The starting design is a 72-residue, three-helix minibinder that sits against a mostly helical surface of a DUF2274 domain-containing protein from Alphaproteobacteria. Its first and third helices do the packing, while the second adds a salt bridge.

Target sequence: MAGIKLAKLPDRTPVKLTISLSPDMKRALDDYAALYAETYGHEEPLAELIPQMLAAFLESDRVFQKARGTQSRENVR

Starting binder sequence: SMDEYRIIQSVLDFIKDNEDEMPEEDRKRYEASAREIAERYGKELSDKEFYKEVAPLIGGLILFELLKALNS

Backbone model:
Amino acid sequence: MAGIKLAKLPDRTPVKLTISLSPDMKRALDDYAALYAETYGHEEPLAELIPQMLAAFLESDRVFQKARGTQSRENVR
Amino acid sequence: SMDEYRIIQSVLDFIKDNEDEMPEEDRKRYEASAREIAERYGKELSDKEFYKEVAPLIGGLILFELLKALNS
């Protein structure tokens, strides 16, 4: 009888973000995607690759990982 | 192959085109990373390892563009 019990703490609904990329960055992404597909035997659209690249960077970046705990102080200004 | 080096060149071109807006320490880190990956490719890095190494580098540059757009 209880309603839907959603674990709202990860919301899996994608949030849309529109970005502009320089021609050099777009070219690098297109080349990456094409060569990735040839190497692994399946296509990955940029809409899938870009979030993975951002996640990989954020996972690896020591400065960002340290700063995640200070977000509220930066926003209060 | 030569296509992997073209990816590296596109990254370096992007960094150069944005060097005035990029913190110098980040510019140096990203350039050094790109050149190191290119030097290791074909010696220590297989094709798959190349893509794993380049992904966070490209991700960082994309994040730079996103943050620049938010500040504009």

All structures and outcomes here are computed predictions, not experimental measurements. Each variant is built on and compared with the template, meaning the best design so far. Substitutions are always in the binder.

## Lys48 to Trp, Glu65 to Val

On helix 3, Lys48 lies against target Thr39 and Tyr40, while Glu65 touches target Leu21 and hydrogen-bonds to the backbone of target Ser22. This variant is predicted to be a weaker binder than the template. Its placement is uncertain, but valine cannot make that side-chain hydrogen bond, which may contribute.

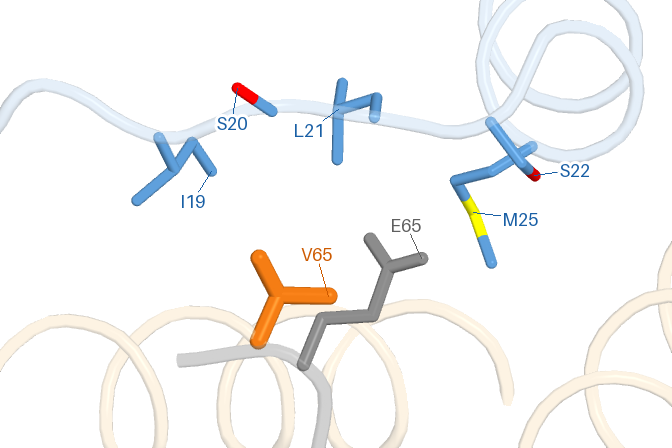
Glu65 to Val beside target Leu21, Ser22 and Met25, with the old side chain gray, the new one orange and target residues blue. The close-ups each come from a single predicted structure, whose polar contacts are dashed; the text counts only contacts that most of the models share.

## Arg29 to Tyr, Val54 to Ile

Arg29 supplies helix 2's salt bridge to target Asp61, and Val54 on helix 3 touches target Tyr32. The computed verdict is reduced binding. No reliable pose emerges; losing the charge pair and crowding target Tyr32 are both plausible costs.

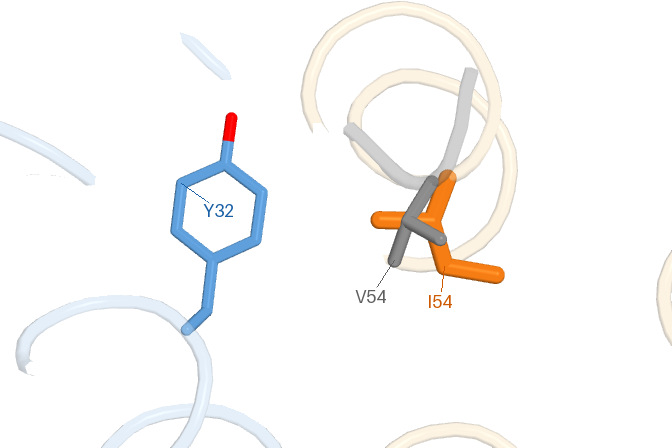
Val54 to Ile beside target Tyr32.

## Ile7 to Asn, Gly59 to Arg

Ile7 on helix 1 rests on target Asp31, Tyr32 and Leu35; Gly59 on helix 3 grazes target Met53, Leu54 and Phe57. The modelled grip is far looser than before, with no dependable placement. Arginine probably lacks room against this nonpolar surface, and asparagine may also weaken helix 1's packing.

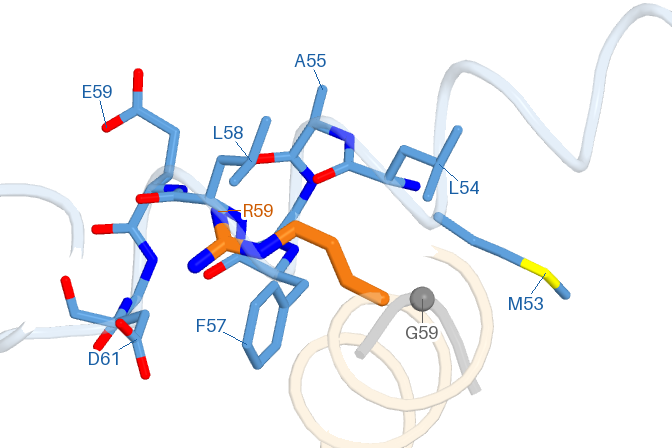
Gly59 to Arg, overlaid on the template's pose, near target Met53, Leu54 and Phe57.

## Ile7 to Lys, Glu65 to Leu

Ile7 faces the patch around target Tyr32, and Glu65 meets the target loop at Leu21 and Ser22. Predicted affinity worsens. The new contacts are unresolved, though placing a charge in a largely hydrophobic contact and removing a hydrogen bond could each hurt.

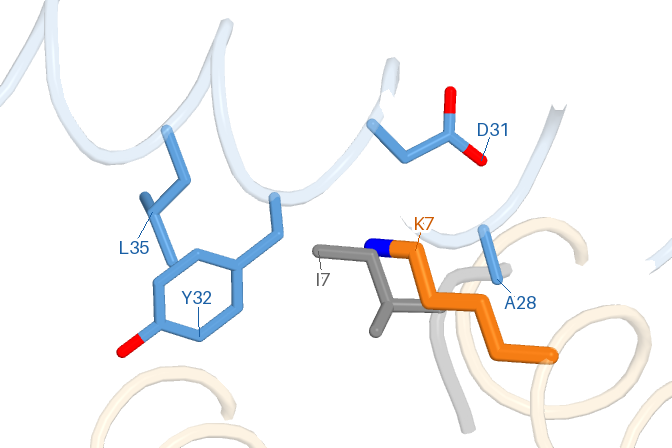
Ile7 to Lys among target Ala28, Asp31, Tyr32 and Leu35.

## Ser10 to Leu, Glu65 to Ser

Ser10 on helix 1 touches target Ala28, and Glu65 reaches the backbone of target Ser22. Together the substitutions reduce predicted affinity, and the pose is uncertain. Three different Glu65 replacements have now accompanied a decline, suggesting that glutamate's reach and polarity matter, although none came alone.

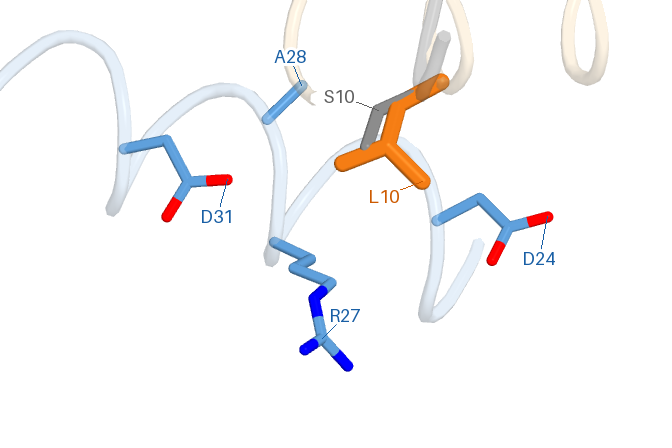
Ser10 to Leu near target Asp24, Arg27, Ala28 and Asp31.

## Glu4 to Pro, Ile7 to Phe, Ala55 to Val

On helix 1, Glu4 brushes target Leu35 and Ile7 contacts target Asp31, Tyr32 and Leu35. Ala55 on helix 3 only just reaches target Tyr32 and Met53. The variant shows improved predicted binding and becomes the template.

Val55 now sits against target Tyr32, Met53 and Ala56, while Pro4 and Phe7 keep their predecessors' partners. Binder Met2 gains contacts with target Asp31, Leu35 and Glu38, as binder Asp3 leaves target Leu35. Better hydrophobic filling by valine is an attractive explanation, but the three effects cannot be separated.

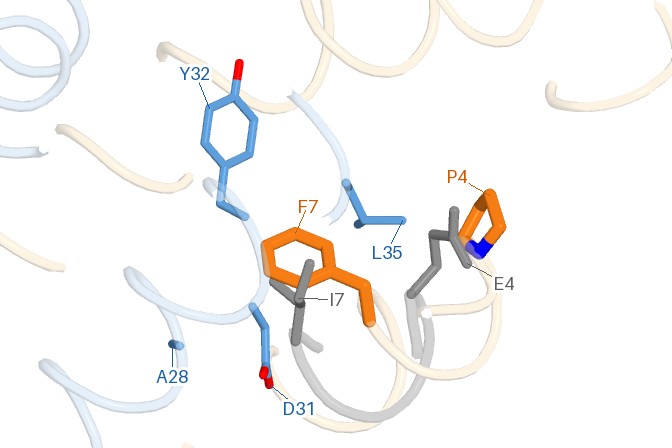
Ile7 to Phe and Glu4 to Pro beside target Ala28, Asp31, Tyr32 and Leu35.

## Asp47 to Met, Ile58 to Arg

Along helix 3, Asp47 skims target Thr39, and Ile58 nestles against target Tyr32 and Met53. This variant is expected to be a far weaker binder than the template. It cannot be placed reliably; forcing arginine's charge into a hydrophobic contact seems the likelier cause.

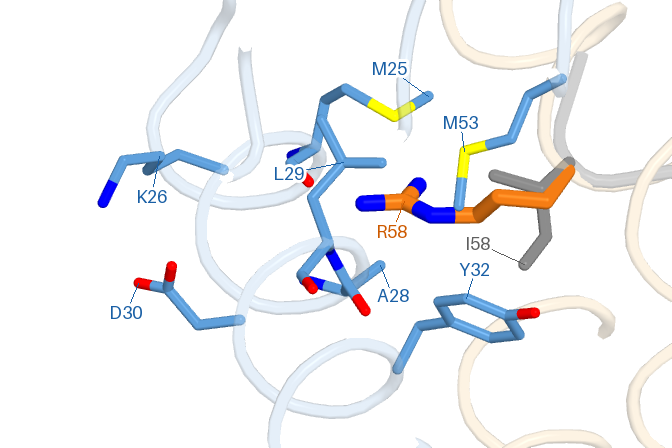
Ile58 to Arg, overlaid on the template's pose, near target Met25, Leu29, Tyr32 and Met53.

## Asp3 to Leu, Tyr51 to Leu

Asp3 on helix 1 has no consistent partner in this template. Tyr51 on helix 3 contacts target Tyr32, Leu35, Tyr36 and Thr39, hydrogen-bonding to the last. The computed verdict is greatly improved binding, and both substitutions carry forward.

Leu3 covers target Asp31, Ala34 and Leu35. Leu51 keeps the tyrosine's packing partners, adds target Tyr40, and hydrogen-bonds through its backbone to target Tyr32. Binder Met2 loses its contacts, while binder Arg6 forms a salt bridge with target Asp31. Position 3 probably benefits from trading an acid for a hydrophobe beside that aspartate, and leucine may fit better among the target's tyrosines at position 51.

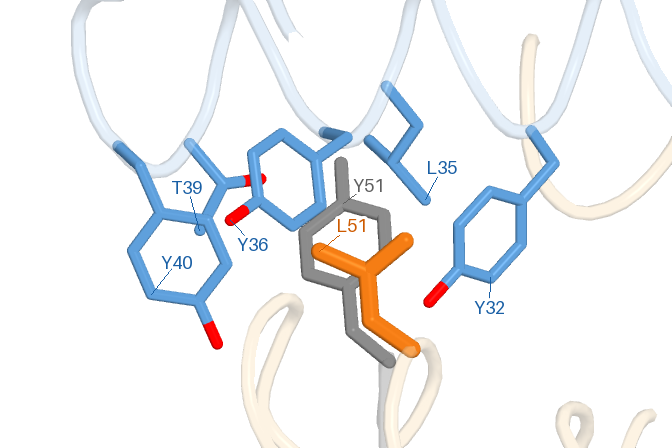
Tyr51 to Leu among target Tyr32, Leu35, Tyr36, Thr39 and Tyr40.

## Leu3 to Phe, Phe7 to Arg, Phe50 to His

Leu3 covers target Asp31, Ala34 and Leu35, Phe7 meets target Ala28 and Tyr32, and Phe50 on helix 3 touches target Leu35. The predicted grip is much looser than before. There is no trustworthy pose, but enlarging one member of this hydrophobic cluster and making two others polar plausibly disrupts it.

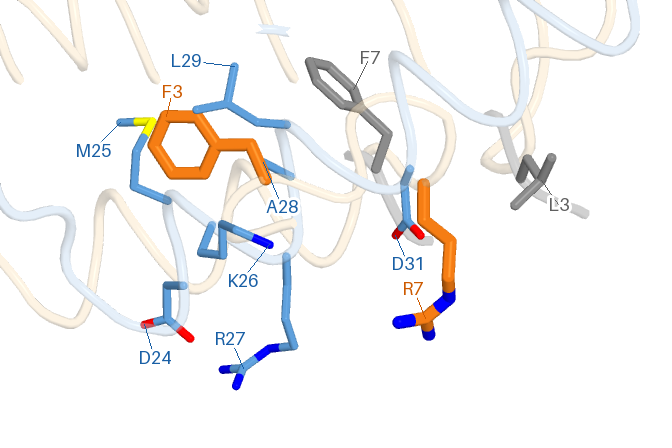
Leu3 to Phe and Phe7 to Arg, overlaid on the template's pose, near target Arg27, Ala28 and Asp31.

## Ser10 to Ile, Leu51 to Phe

Ser10 touches target Ala28, and Leu51 sits among target Tyr32, Leu35, Tyr36, Thr39 and Tyr40. Computed affinity worsens sharply. Ile10 adds target Asp31, but Phe51 loses target Thr39 and the backbone hydrogen bond, and binder Leu3, Pro4 and Arg6 each shed a contact. Extra bulk at either site may shift helix 1.

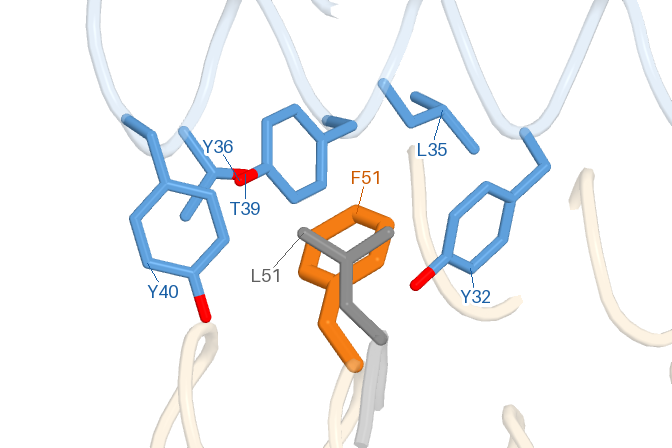
Leu51 to Phe among target Tyr32, Leu35, Tyr36, Thr39 and Tyr40.

## Phe7 to Tyr, Phe14 to Val

On helix 1, Phe7 meets target Ala28 and Tyr32, and Phe14 spans target Ser22, Asp24 and Met25. These substitutions reduce predicted affinity. Tyr7 adds target Asp31, Val14 no longer reaches target Ser22, and binder Leu51 loses its backbone hydrogen bond. Valine's smaller surface or an awkwardly placed tyrosine hydroxyl could be responsible.

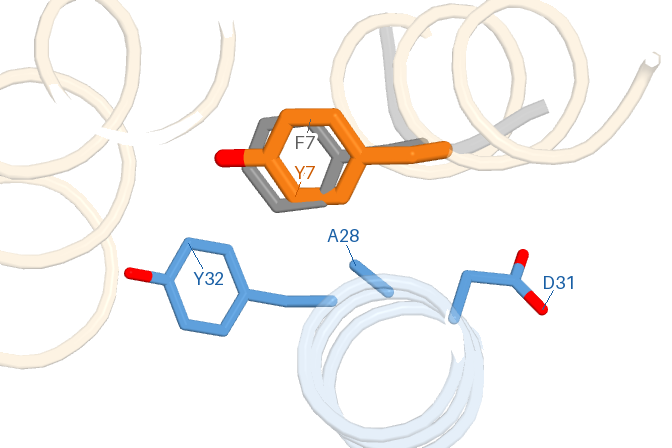
Phe7 to Tyr beside target Ala28, Asp31 and Tyr32.

## Phe7 to Ile, Leu66 to Ile

Phe7 lies on target Ala28 and Tyr32, and Leu66, late in helix 3, touches target Ile19. The variant shows improved modelled binding and becomes the template.

Ile7, the starting residue again, contacts target Asp31 and Tyr32. Ile66 keeps target Ile19, and binder Leu61 picks up target Met25, while binder Pro56 and Ile58 lose some packing. These modest exchanges do not clearly explain the gain.

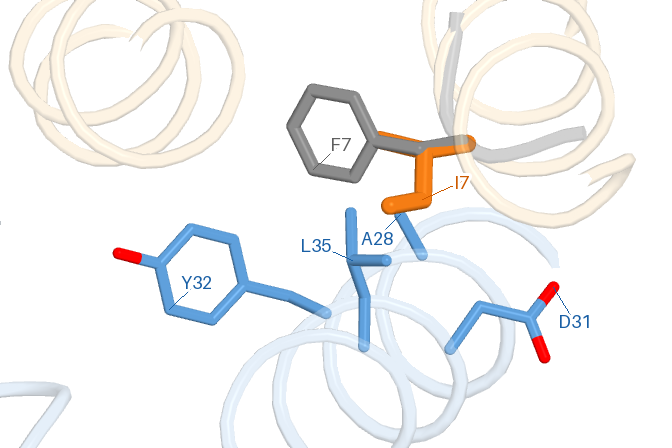
Phe7 to Ile beside target Ala28, Asp31, Tyr32 and Leu35.

## Val11 to Ile, Arg35 to Lys, Gly60 to Ala

Val11 on helix 1 grazes target Ala28, Arg35 on helix 2 has no regular target partner, and Gly60 on helix 3 brushes target Phe57. The variant is predicted to bind about as well as the template, which stays. Only Ala60 gains packing, on target Phe57, apparently too little to matter.

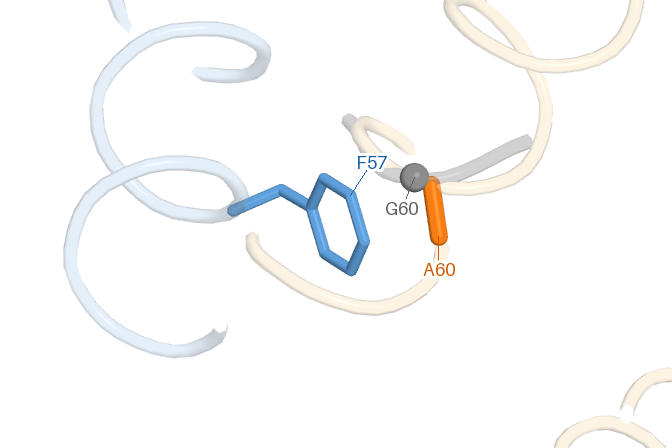
Gly60 to Ala beside target Phe57.

## Asp13 to His, Lys52 to Met, Gly60 to Ala

Asp13 on helix 1 sits near the like charge of target Asp24; on helix 3, Lys52 and Gly60 skim target Tyr40 and Phe57 respectively. The computed verdict is essentially unchanged binding, so none is kept.

His13 hydrogen-bonds to target Asp24 and Ala60 meets target Phe57, while Met52 makes no lasting contact. Binder Lys48 and Ile62 each lose a contact, perhaps offsetting any benefit.

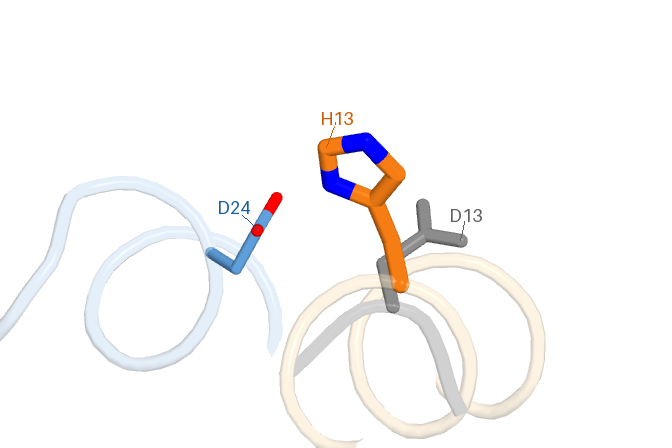
Asp13 to His beside target Asp24.

## Ser10 to Leu, Leu63 to Ser

Ser10 touches target Ala28, and Leu63 on helix 3 leans on target Phe57. The modelled grip is scarcely tighter or looser, and the template stands. Leu10 spreads across target Asp24, Arg27 and Ala28, while Ser63 still touches target Phe57. Both sites may be tolerant, or their effects may cancel. Tolerance here would point toward Glu65 to Ser as the cost in the earlier Leu10 variant.

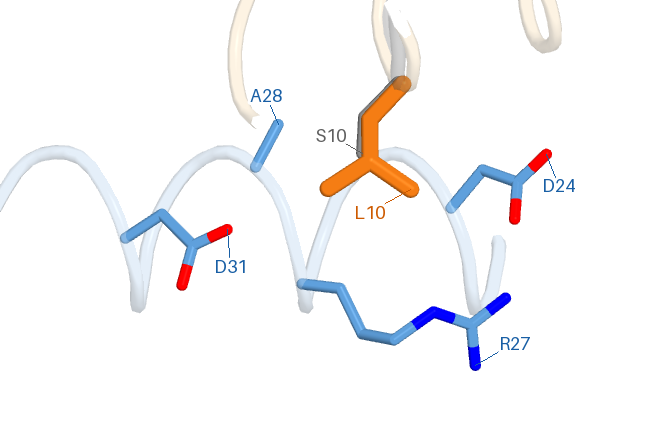
Ser10 to Leu facing target Asp24, Arg27, Ala28 and Asp31.

## Arg6 to Tyr, Ser10 to Tyr

On helix 1, Arg6 forms a salt bridge with target Asp31 and Ser10 contacts target Ala28. Predicted affinity is roughly maintained, and neither substitution is retained. Tyr6 hardly reaches target Asp31, while Tyr10 lies on target Arg27 and Ala28. The bridge may be dispensable, or the new packing may compensate.

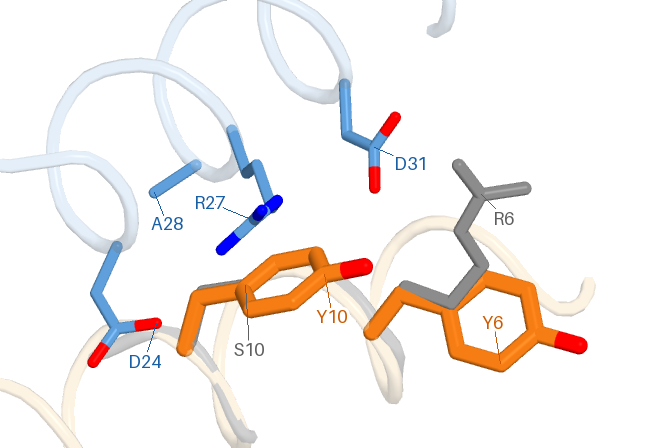
Ser10 to Tyr and Arg6 to Tyr near target Asp24, Arg27, Ala28 and Asp31.

## Glu25 to Asp, Pro56 to Trp, Gly60 to Ala

Glu25 on helix 2 pairs with target Arg68. On helix 3, Pro56 lightly touches target Ala56, Phe57 and Ser60, and Gly60 brushes target Phe57. The substitutions are about neutral for predicted affinity, leaving the template in place.

Trp56 and Ala60 turn those light touches into packing, but the shorter Asp25 loses the salt bridge. Gains and losses may balance.

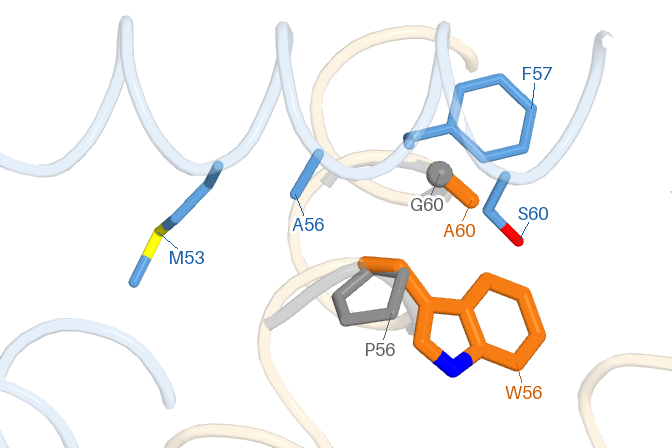
Pro56 to Trp and Gly60 to Ala near target Met53, Ala56, Phe57 and Ser60.

## Gly60 to Tyr, Leu61 to His

Gly60 skims target Phe57, and its neighbor Leu61 rests on target Met25. The variant shows greatly reduced predicted binding, with no well-defined pose. A space that accepts alanine may be too small for tyrosine, and histidine may be a poor partner for the methionine.

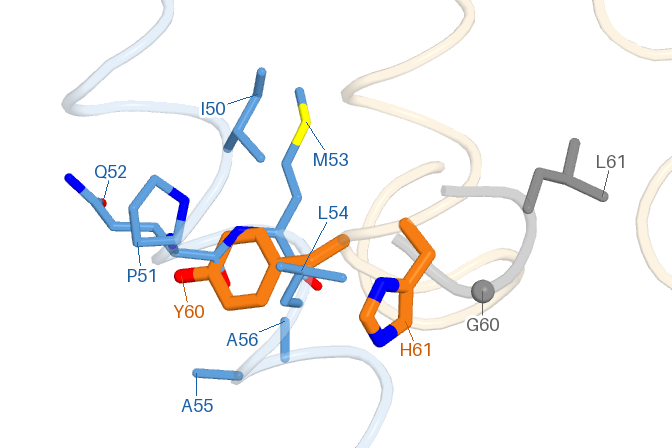
Gly60 to Tyr and Leu61 to His, overlaid on the template's pose, near target Ile50, Met53 and Leu54.

## Asp13 to Leu, Asp17 to Glu

Both helix 1 aspartates lie near the negative charge of target Asp24. Predicted binding is little different from that of the template, which is kept. Leu13 only grazes target Asp24, and Glu17 preserves the like-charge pairing. As with His13, removing one acid brings no evident gain, suggesting that this repulsion is mild.

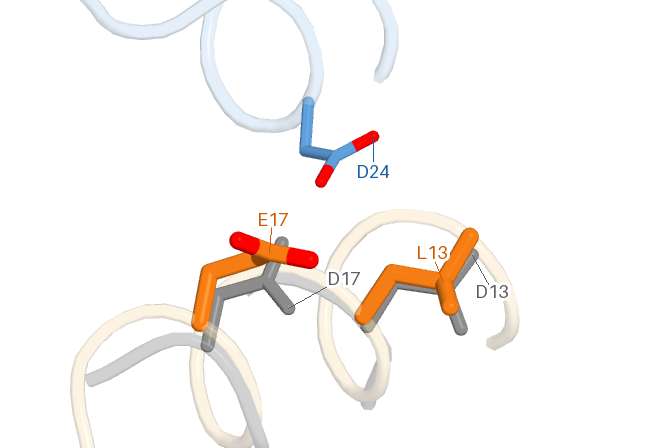
Asp17 to Glu and Asp13 to Leu beside target Asp24.

## The best design and what the target favors

The best design is the template established by Phe7 to Ile with Leu66 to Ile, and it is predicted to bind far better than the start. Its net substitutions are Asp3 to Leu, Glu4 to Pro, Tyr51 to Leu, Ala55 to Val and Leu66 to Ile.

Final binder sequence: SMLPYRIIQSVLDFIKDNEDEMPEEDRKRYEASAREIAERYGKELSDKEFLKEVVPLIGGLILFEILKALNS

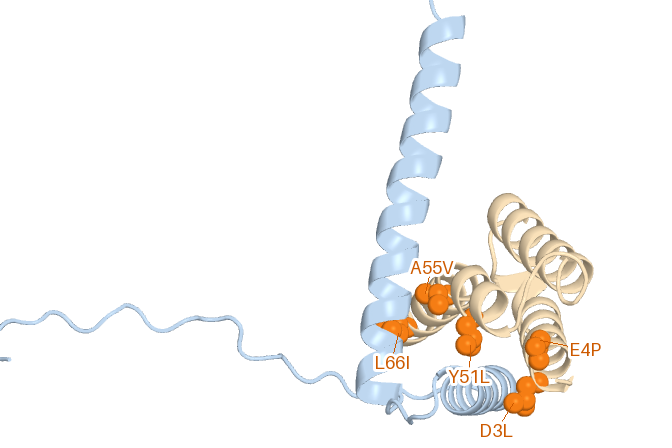
The final complex, with the target pale blue, the binder pale orange and side chains that differ from the start shown as orange spheres.

The predictions favor medium-sized aliphatic side chains around target Tyr32, Leu35 and Met53: binder Leu3 and Ile7 from helix 1, with Leu51, Val54, Val55 and Ile58 from helix 3. Binder Phe14, Leu61 and Ile62 extend that hydrophobic surface over target Met25, and binder Ile66 meets target Ile19. Among polar contacts, they favor keeping binder Glu65 against target Ser22 and, more tentatively, binder Arg29 against target Asp61.

They also favor small residues facing target Phe57, with glycine at binder position 59 and glycine or alanine at 60. Extra contacts from binder positions 10, 13 and 56 bring no clear predicted reward. The predictions argue against charged or polar side chains at binder position 7, arginine at 58 or 59, and aromatic bulk at 3, 51 or 60. Because every variant combines substitutions, each preference for a single position remains an inference.